# Nanobody mutants against a bacterial glutaredoxin

Target, a bacterial glutaredoxin: MSQTAKVTMVKKNPCPYCERAMTFFENRGVKVDLIDLTGKPDELMEWKTRTGWMTVPIIMIGDKLIGGYTDLKALDEEGTLDALLKG

Starting nanobody, numbered sequentially like the target: EVQLVESGGGVVQPGGSLRLSCAASGFTLRYYLMSWVRQAPGKGPEWVSRIVGVGGRTYYADSVKGRFTISRDNSKNTLYLQMNSLRPEDTALYYCARWLLLDGGLYSSSQGTLVTVSS

Predicted structure:
């Protein structure tokens, strides 16, 4: 599978949905740039405010905000995820 | 080129309703943080509502909660603001806006759409 777009995930621990999203990407061979903000609540709030997404994970592909794990799964199910990963 | 064109403003009595539209071109709006901002005469801009992400989570300023509803139609690439129970203090020029994660910029139409609530 070809991946041109940068995938970014903002997370903290514990986060079961973050782990599911990481496993999802690993199983597809997708490289993910992780921003782990465990123990950094001010920085996490800055990301939440900047993106408008108020839970973890915060998943981005390129400059597009996907949302959380359920939104990632929805894109995969509708068949649009691969196109987003190609940029 | 990225464009946002607002419409649907007008003059309405207190307690009335209006629906604002914002037609977007040059980008797919479902992937971006989209918001409505208003500016009353002689005042600074005030964010009103925003819709975020593929799933479309919505947020509202306290002053409009329960009265305004932000929504979008992704097939028409159009953002909406349904305004109910309008009050005179809702009188303002309303803009739609896109936030960019990488640039941090807020885009809006230069014109906006005017809402006047008066008896």
């Amino acid at each position: 599978m070809s991946q041109t777009a940068k995938v970014t995930m903002v997370k903290k621990n514990p986060c079961p949905y973050c782990e599911r999203a990481m496993t999802f990407f690993e199983n597809r061979g997708v490289k993910v740039d992780l921003i782990d903000l465990t123990g950094k609540p001010d920085e996490l709030m800055e990301w939440k405010t900047r993106t408008g997404w108020m839970t973890v994970p915060i998943i981005m592909i390129g400059d597009k905000l996907i949302g959380g794990y359920t939104d990632l799964k929805a894109l995969d199910e509708e068949g649009t995820l691969d196109a987003l990963l190609k940029g | 080129e990225v464009q946002l064109v607002e419409s649907g403003g007008g003059v309405v009595q207190p307690g009335g309703s209006l629906r604002l539209s914002c037609a977007a071109s040059g980008f797919t709006l479902r992937y971006y943080l989209m918001s409505w901002v208003r500016q009353a005469p002689g005042k600074g801009p005030e964010w009103v509502s925003r819709i975020v992400g593929v799933g479309g989570r919505t947020y509202y300023a306290d002053s409009v909660k329960g009265r305004f509803t932000i929504s979008r139609d992704n097939s028409k690439n159009t953002l909406y603001l349904q305004m109910n129970s309008l009050r005179p203090e809702d009188t303002a020029l309303y803009y739609c806006a896109r936030w960019l994660l990488l640039d941090g910029g807020l885009y809006s139409s230069s014109q906006g759409t005017l809402v006047t609530v008066s008896s």

All structures and all shifts in binding described here are computed predictions, and none has been checked by experiment.

## L33N, G53M and L101R

The mutant carrying L33N, G53M and L101R is a much poorer predicted binder than its parent, the starting design. In the parent, Leu33 rests on target Gly52, Leu101 lies against target Thr51 and Met60, and Gly53 grazes target Trp53, Leu65 and Ile66. The mutant cannot be placed reliably on the target. Crowding by Met53 or a charge on the largely nonpolar Leu101 site could be responsible.

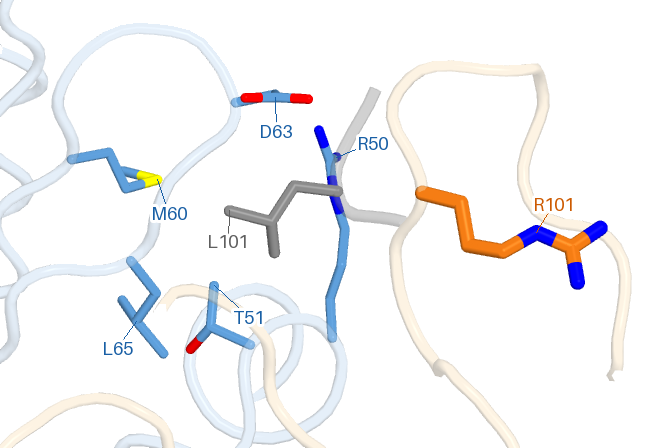
L101R overlaid on the parent's pose near target Thr51 and Met60, with the old side chain gray, the new one orange and target residues blue. Dashes in these pictures mark polar contacts in a single prediction; only those that persist from model to model count as bonds in the text.

## Y32F, G53K and V54Y

Combining Y32F, G53K and V54Y also gives a far poorer predicted binder, with no dependable bound structure. Phenylalanine lacks the hydroxyl available to binder Tyr32 for its hydrogen bond to target Asp63. The other changes add bulk where binder Val54 pairs backbones with target Ile66 and packs against Ile66 and Leu75, which may obstruct that close approach.

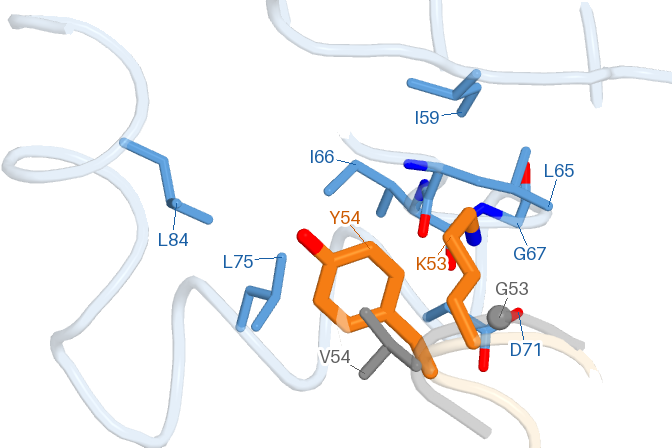
V54Y and G53K superimposed on the parent's pose, beside target Leu65, Ile66 and Leu75.

## L33V, R57K and Y59H

With L33V, R57K and Y59H, predicted binding is about the same, and the parent is retained. Binder residue 33 shifts from target Gly52 to Leu65. Lys57 still leans on target Trp53 but loses the arginine's hydrogen bond to target Thr55, while His59 trades packing on target Met54 for a hydrogen bond to the target's Gly52 backbone. New contacts elsewhere, including binder Tyr32 against target Lys64, may offset the losses.

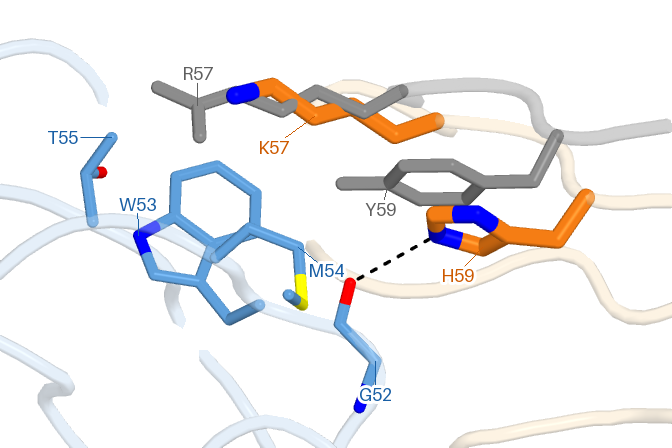
Y59H and R57K with target Gly52, Trp53, Met54 and Thr55.

## Y31G and V54A

Y31G and V54A together make a much poorer predicted binder. The parent's Tyr31 lies against target Lys64 and Leu84 and forms a backbone hydrogen bond with target Leu65, next to the one between binder Val54 and target Ile66. No reliable pose emerges for the mutant. Trimming both side chains probably removes packing that supports these bonds to the target strand.

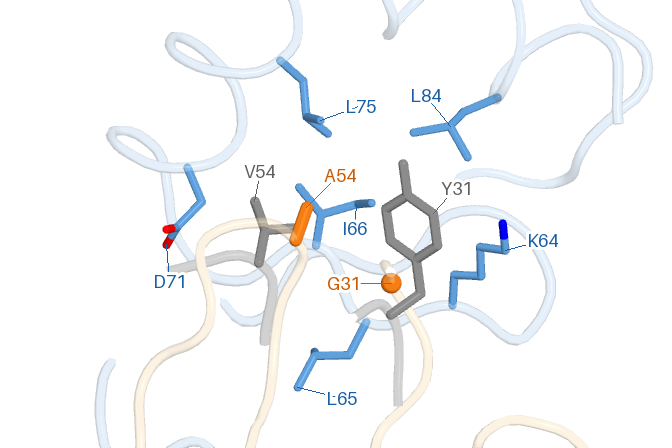
V54A and Y31G near target Lys64, Leu65, Ile66, Leu75 and Leu84.

## G53F and Y59F

The G53F and Y59F mutant is a far poorer predicted binder, and its position on the target is uncertain. Phe59 preserves the ring of binder Tyr59, which contacts target Met54, so suspicion falls mainly on Phe53. A large ring may not fit where glycine skirts target Trp53, Leu65 and Ile66, although this pair does not isolate the effect.

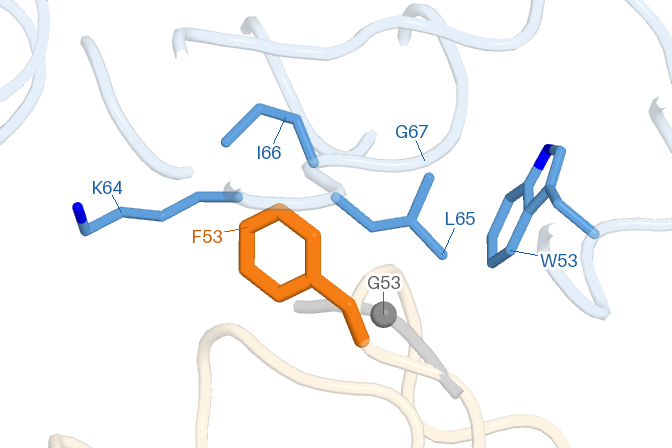
G53F laid onto the parent's pose among target Trp53, Leu65 and Ile66.

## Y31V and G55S

A much poorer predicted binder also results from Y31V with G55S, and no convincing complex is modelled. Valine may be too short to cover target Lys64 and Leu84 as tyrosine does. Binder Gly55 hydrogen-bonds through its backbone to target Asp71, and serine could disturb the loop geometry behind that bond.

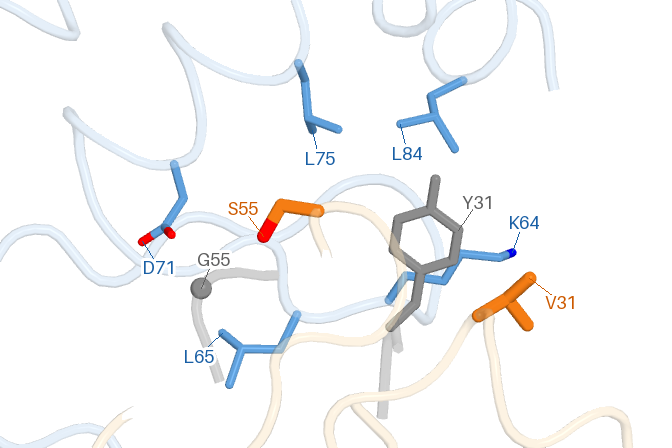
Y31V and G55S with target Lys64, Leu65, Asp71 and Leu84.

## Y31L

On its own, Y31L yields a far poorer predicted binder, so the starting design remains the parent. Leucine is hydrophobic but lacks the flat ring that Tyr31 offers to target Lys64 and Leu84. Without a reliable pose the lost contacts cannot be identified, but this parent appears to depend heavily on the tyrosine.

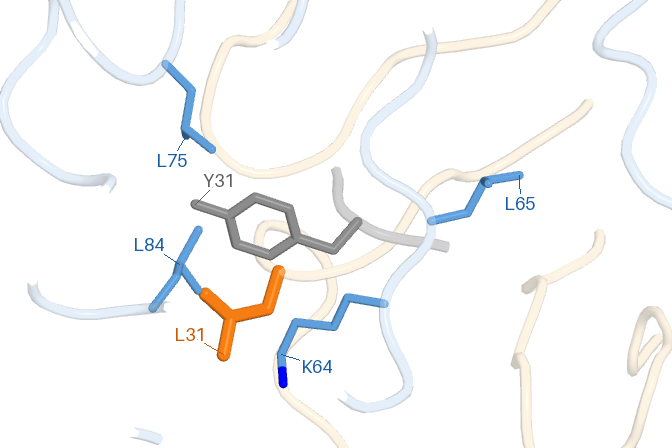
Y31L beside target Lys64, Leu65, Leu75 and Leu84.

## L101V and G105S

The mutant with L101V and G105S is a much better predicted binder and becomes the parent. Val101 keeps the contact with target Thr51 and gives up Met60, while binder Leu102 gains packing against target Trp47 and Met60. Binder residue 105 has no steady target contact before or after. The smaller valine may let the loop settle onto this hydrophobic patch, or serine may favor a useful loop shape; the two contributions are not separated.

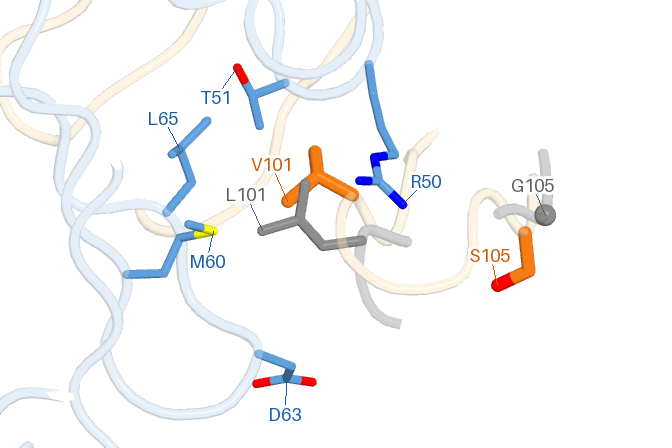
L101V and G105S with target Arg50, Thr51, Met60 and Asp63.

## G55R, D103R and L106I

Adding G55R, D103R and L106I produces a better predicted binder, and all three are carried forward. Arg55 keeps the backbone hydrogen bond to target Asp71 and adds a salt bridge to it. It also hydrogen-bonds to target Thr70 and lies along Thr70, Asp71 and Ala74 on that helix.

Binder residues 103 and 106 make no steady target contact, but binder Arg98 gains a salt bridge with target Asp63, and binder Val52 leaves target Gly52. A long cationic side chain on an acidic helix is a plausible source of the gain, though the other changes may contribute indirectly.

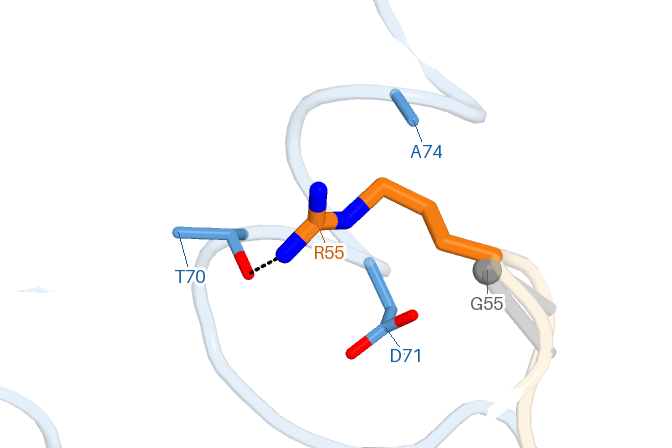
G55R alongside target Thr70, Asp71 and Ala74.

## L33Q and L100K

L33Q and L100K leave predicted binding essentially unchanged and are not kept. Gln33 forms a hydrogen bond to the backbone of target Thr51, where leucine makes only glancing contact, and Lys100 just reaches target Arg50. Binder Val101 meanwhile moves from target Thr51 to Leu65. The new bond may do little more than repay the cost of taking an amide out of water.

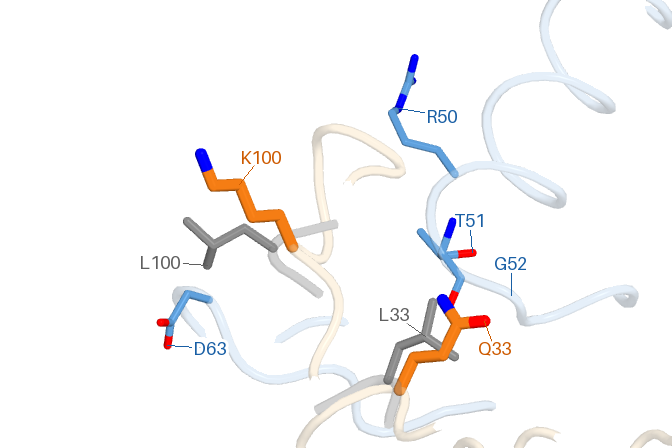
L33Q and L100K near target Arg50, Thr51, Gly52 and Asp63.

## L102V

The L102V mutant is neither a better nor a poorer predicted binder, and Leu102 stays. The shorter valine loses the packing against target Trp47 and Met60, while binder Val52 regains target Gly52. The leucine's side-chain contacts therefore seem dispensable in this parent.

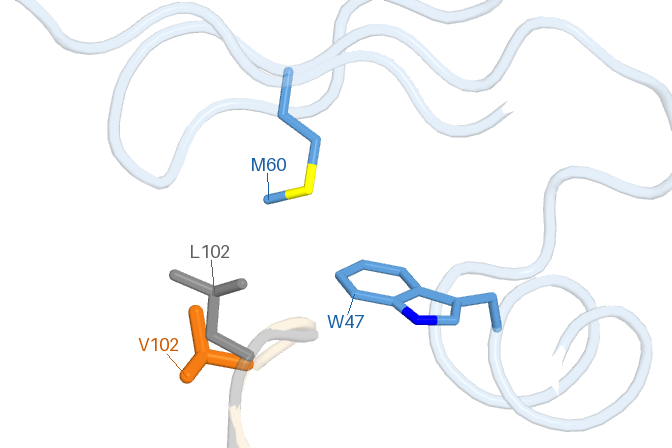
L102V with target Trp47 and Met60.

## L100D

L100D gives a better predicted binder, which becomes the parent. Neither leucine nor aspartate contacts the target steadily, so direct contacts do not explain the result. Nearby, binder Leu102 gains a backbone hydrogen bond to target Arg50. Aspartate may help position the loop or complement that arginine's charge from a distance, although lysine here, alongside L33Q, carries no evident penalty.

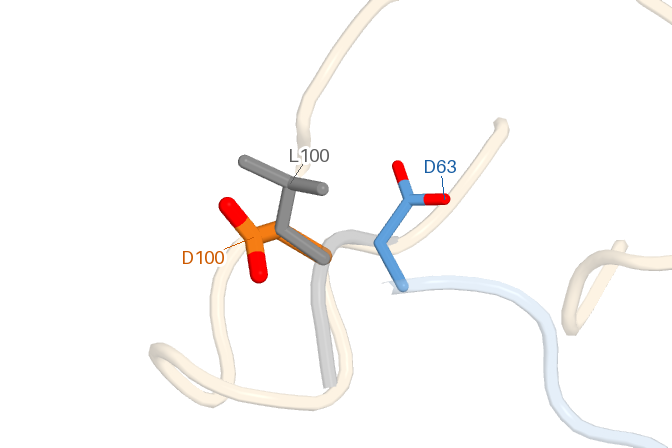
L100D shown with target Asp63.

## V54E

The single change V54E makes a much poorer predicted binder. Glu54 retains the backbone pairing with target Ile66 and the contact with Leu75, and it gains contacts with target Asp71. However, it no longer packs against Ile66, and its carboxylate sits close to target Glu78. Binder Val101 also loses its contacts with target Arg50 and Met60. Charge repulsion and lost hydrophobic packing are the likely causes.

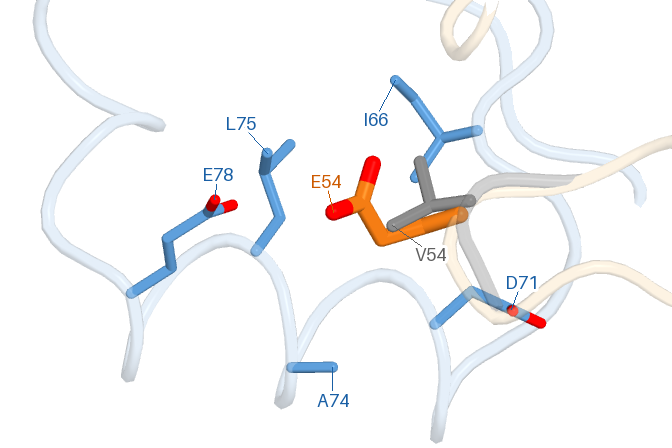
V54E among target Ile66, Asp71, Leu75 and Glu78.

## Y31L in the L100D parent

Introduced into the current parent, Y31L gives a comparable predicted binder and is not adopted. Leu31 reproduces the tyrosine's packing on target Lys64 and Leu84 and its backbone bond with Leu65, and binder Val54 picks up target Asp71. The same change is very damaging in the starting design, which suggests that the changes accumulated since then hold the complex well enough for leucine to serve.

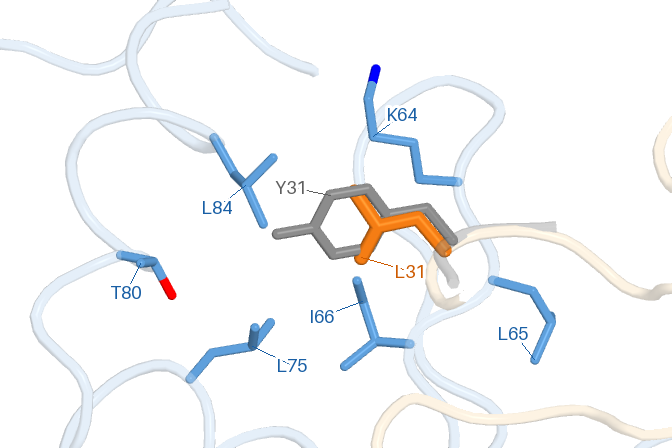
Y31L with target Lys64, Leu65, Thr80 and Leu84.

## R30K, V101I and L102G

Together, R30K, V101I and L102G make a poorer predicted binder than the parent. Lys30 preserves the salt bridge with target Glu78, and Ile101 preserves the contacts with target Arg50, Thr51 and Met60. Gly102 loses both the backbone hydrogen bond to target Arg50 and the packing on Met60, and binder Arg98 loses its salt bridge with target Asp63. Since valine is tolerated at 102 in an earlier parent, a loop loosened by glycine is a likelier explanation than lost packing alone, but the other changes cannot be excluded.

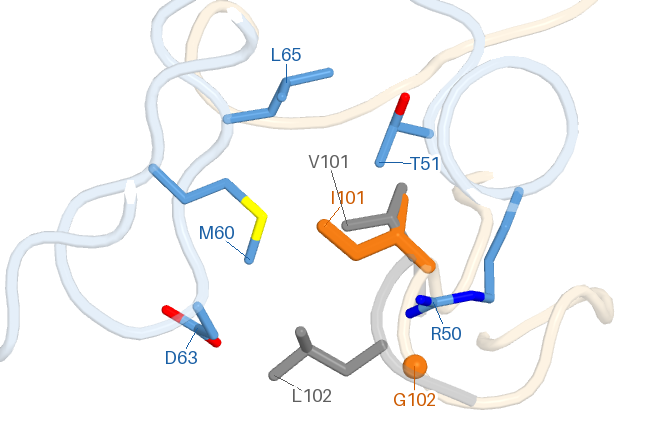
V101I and L102G near target Arg50, Thr51, Met60 and Asp63.

## Y59N

Predicted binding stays about level with Y59N, and the parent is unchanged. Asn59 gives up the tyrosine's contact with target Met54 and only brushes target Gly52, against which binder Val52 now packs. The ring at 59 appears to contribute little.

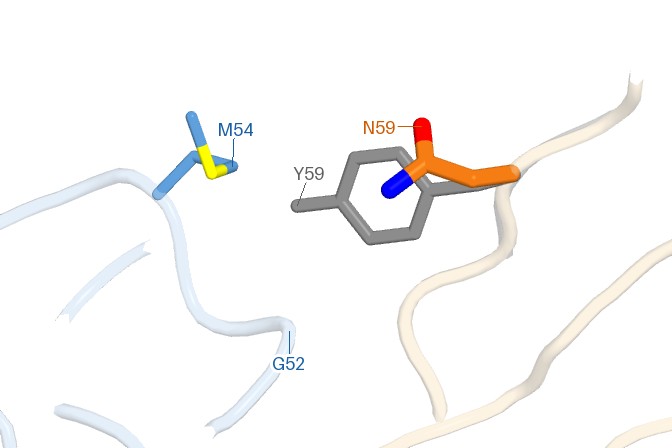
Y59N beside target Gly52 and Met54.

## Y31K, Y32W and R103K

The mutant combining Y31K, Y32W and R103K is a far poorer predicted binder and has no reliable pose. Lys31 would bring a positive charge toward target Lys64. Trp32 is bulkier than the tyrosine that packs against target Asp63 and Lys64, and may not reproduce its hydrogen bond to Asp63. Binder Arg103 only grazes target Arg50, so the tyrosine replacements are the more probable causes.

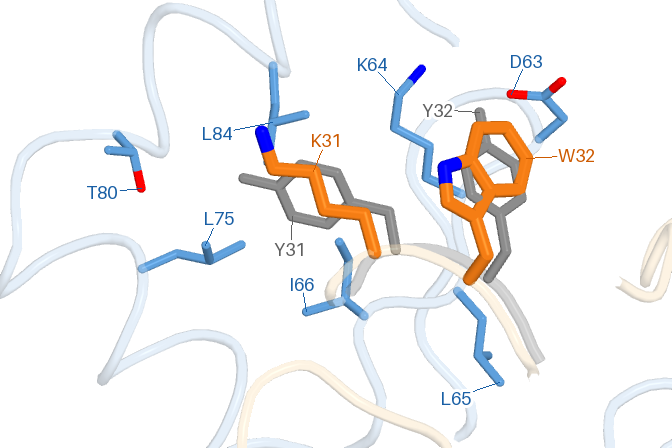
Y31K and Y32W with target Asp63, Lys64, Leu65 and Leu84.

## The resulting design

The best design of the series carries G55R, L100D, L101V, D103R, G105S and L106I. It is a much better predicted binder than the starting nanobody, and its interface is modelled with confidence.

Its sequence is: EVQLVESGGGVVQPGGSLRLSCAASGFTLRYYLMSWVRQAPGKGPEWVSRIVGVRGRTYYADSVKGRFTISRDNSKNTLYLQMNSLRPEDTALYYCARWDVLRGSIYSSSQGTLVTVSS

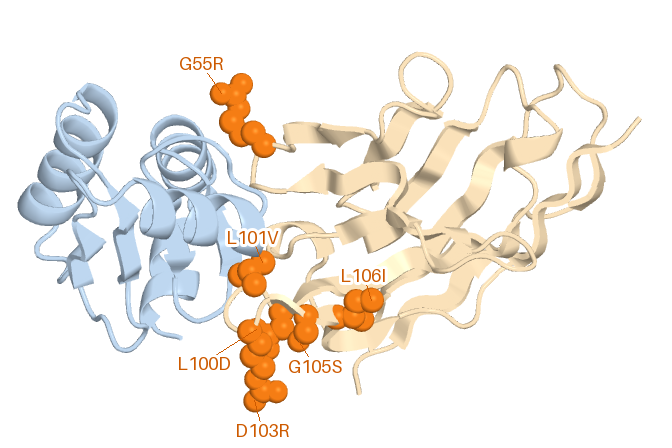
The whole final complex, with the target pale blue, the binder pale orange and side chains that differ from the start as orange spheres.

## What the predictions favor

The predictions favor a binder whose residues 31 and 54 form backbone hydrogen bonds with the target strand at Leu65 and Ile66, supported by hydrophobic packing. Tyrosine is the safer choice at 31, with leucine tolerated only in an improved parent. Valine suits 54, against target Ile66 and Leu75. Glycine appears best kept at binder position 53, since every mutant with a large residue there fares badly, though each carries other changes.

Around this core, basic and polar binder residues meet the target's acids: Arg30 pairs with Glu78, Arg98 and Tyr32 engage Asp63, and Arg55 lies over Asp71. In the final model, Arg55 keeps its packing and backbone bond but not its salt bridge. In the binder's third loop, the favored combination is Asp100, Val101 and Leu102, the last two bonding through their backbones to target Arg50 and covering Met60. Binder positions 33, 57 and 59 appear more permissive.

The predictions argue against an acidic residue at binder position 54 and, less certainly because the changes come in combinations, against bulk at 53 or 54, small or charged residues at 31, and glycine at 102.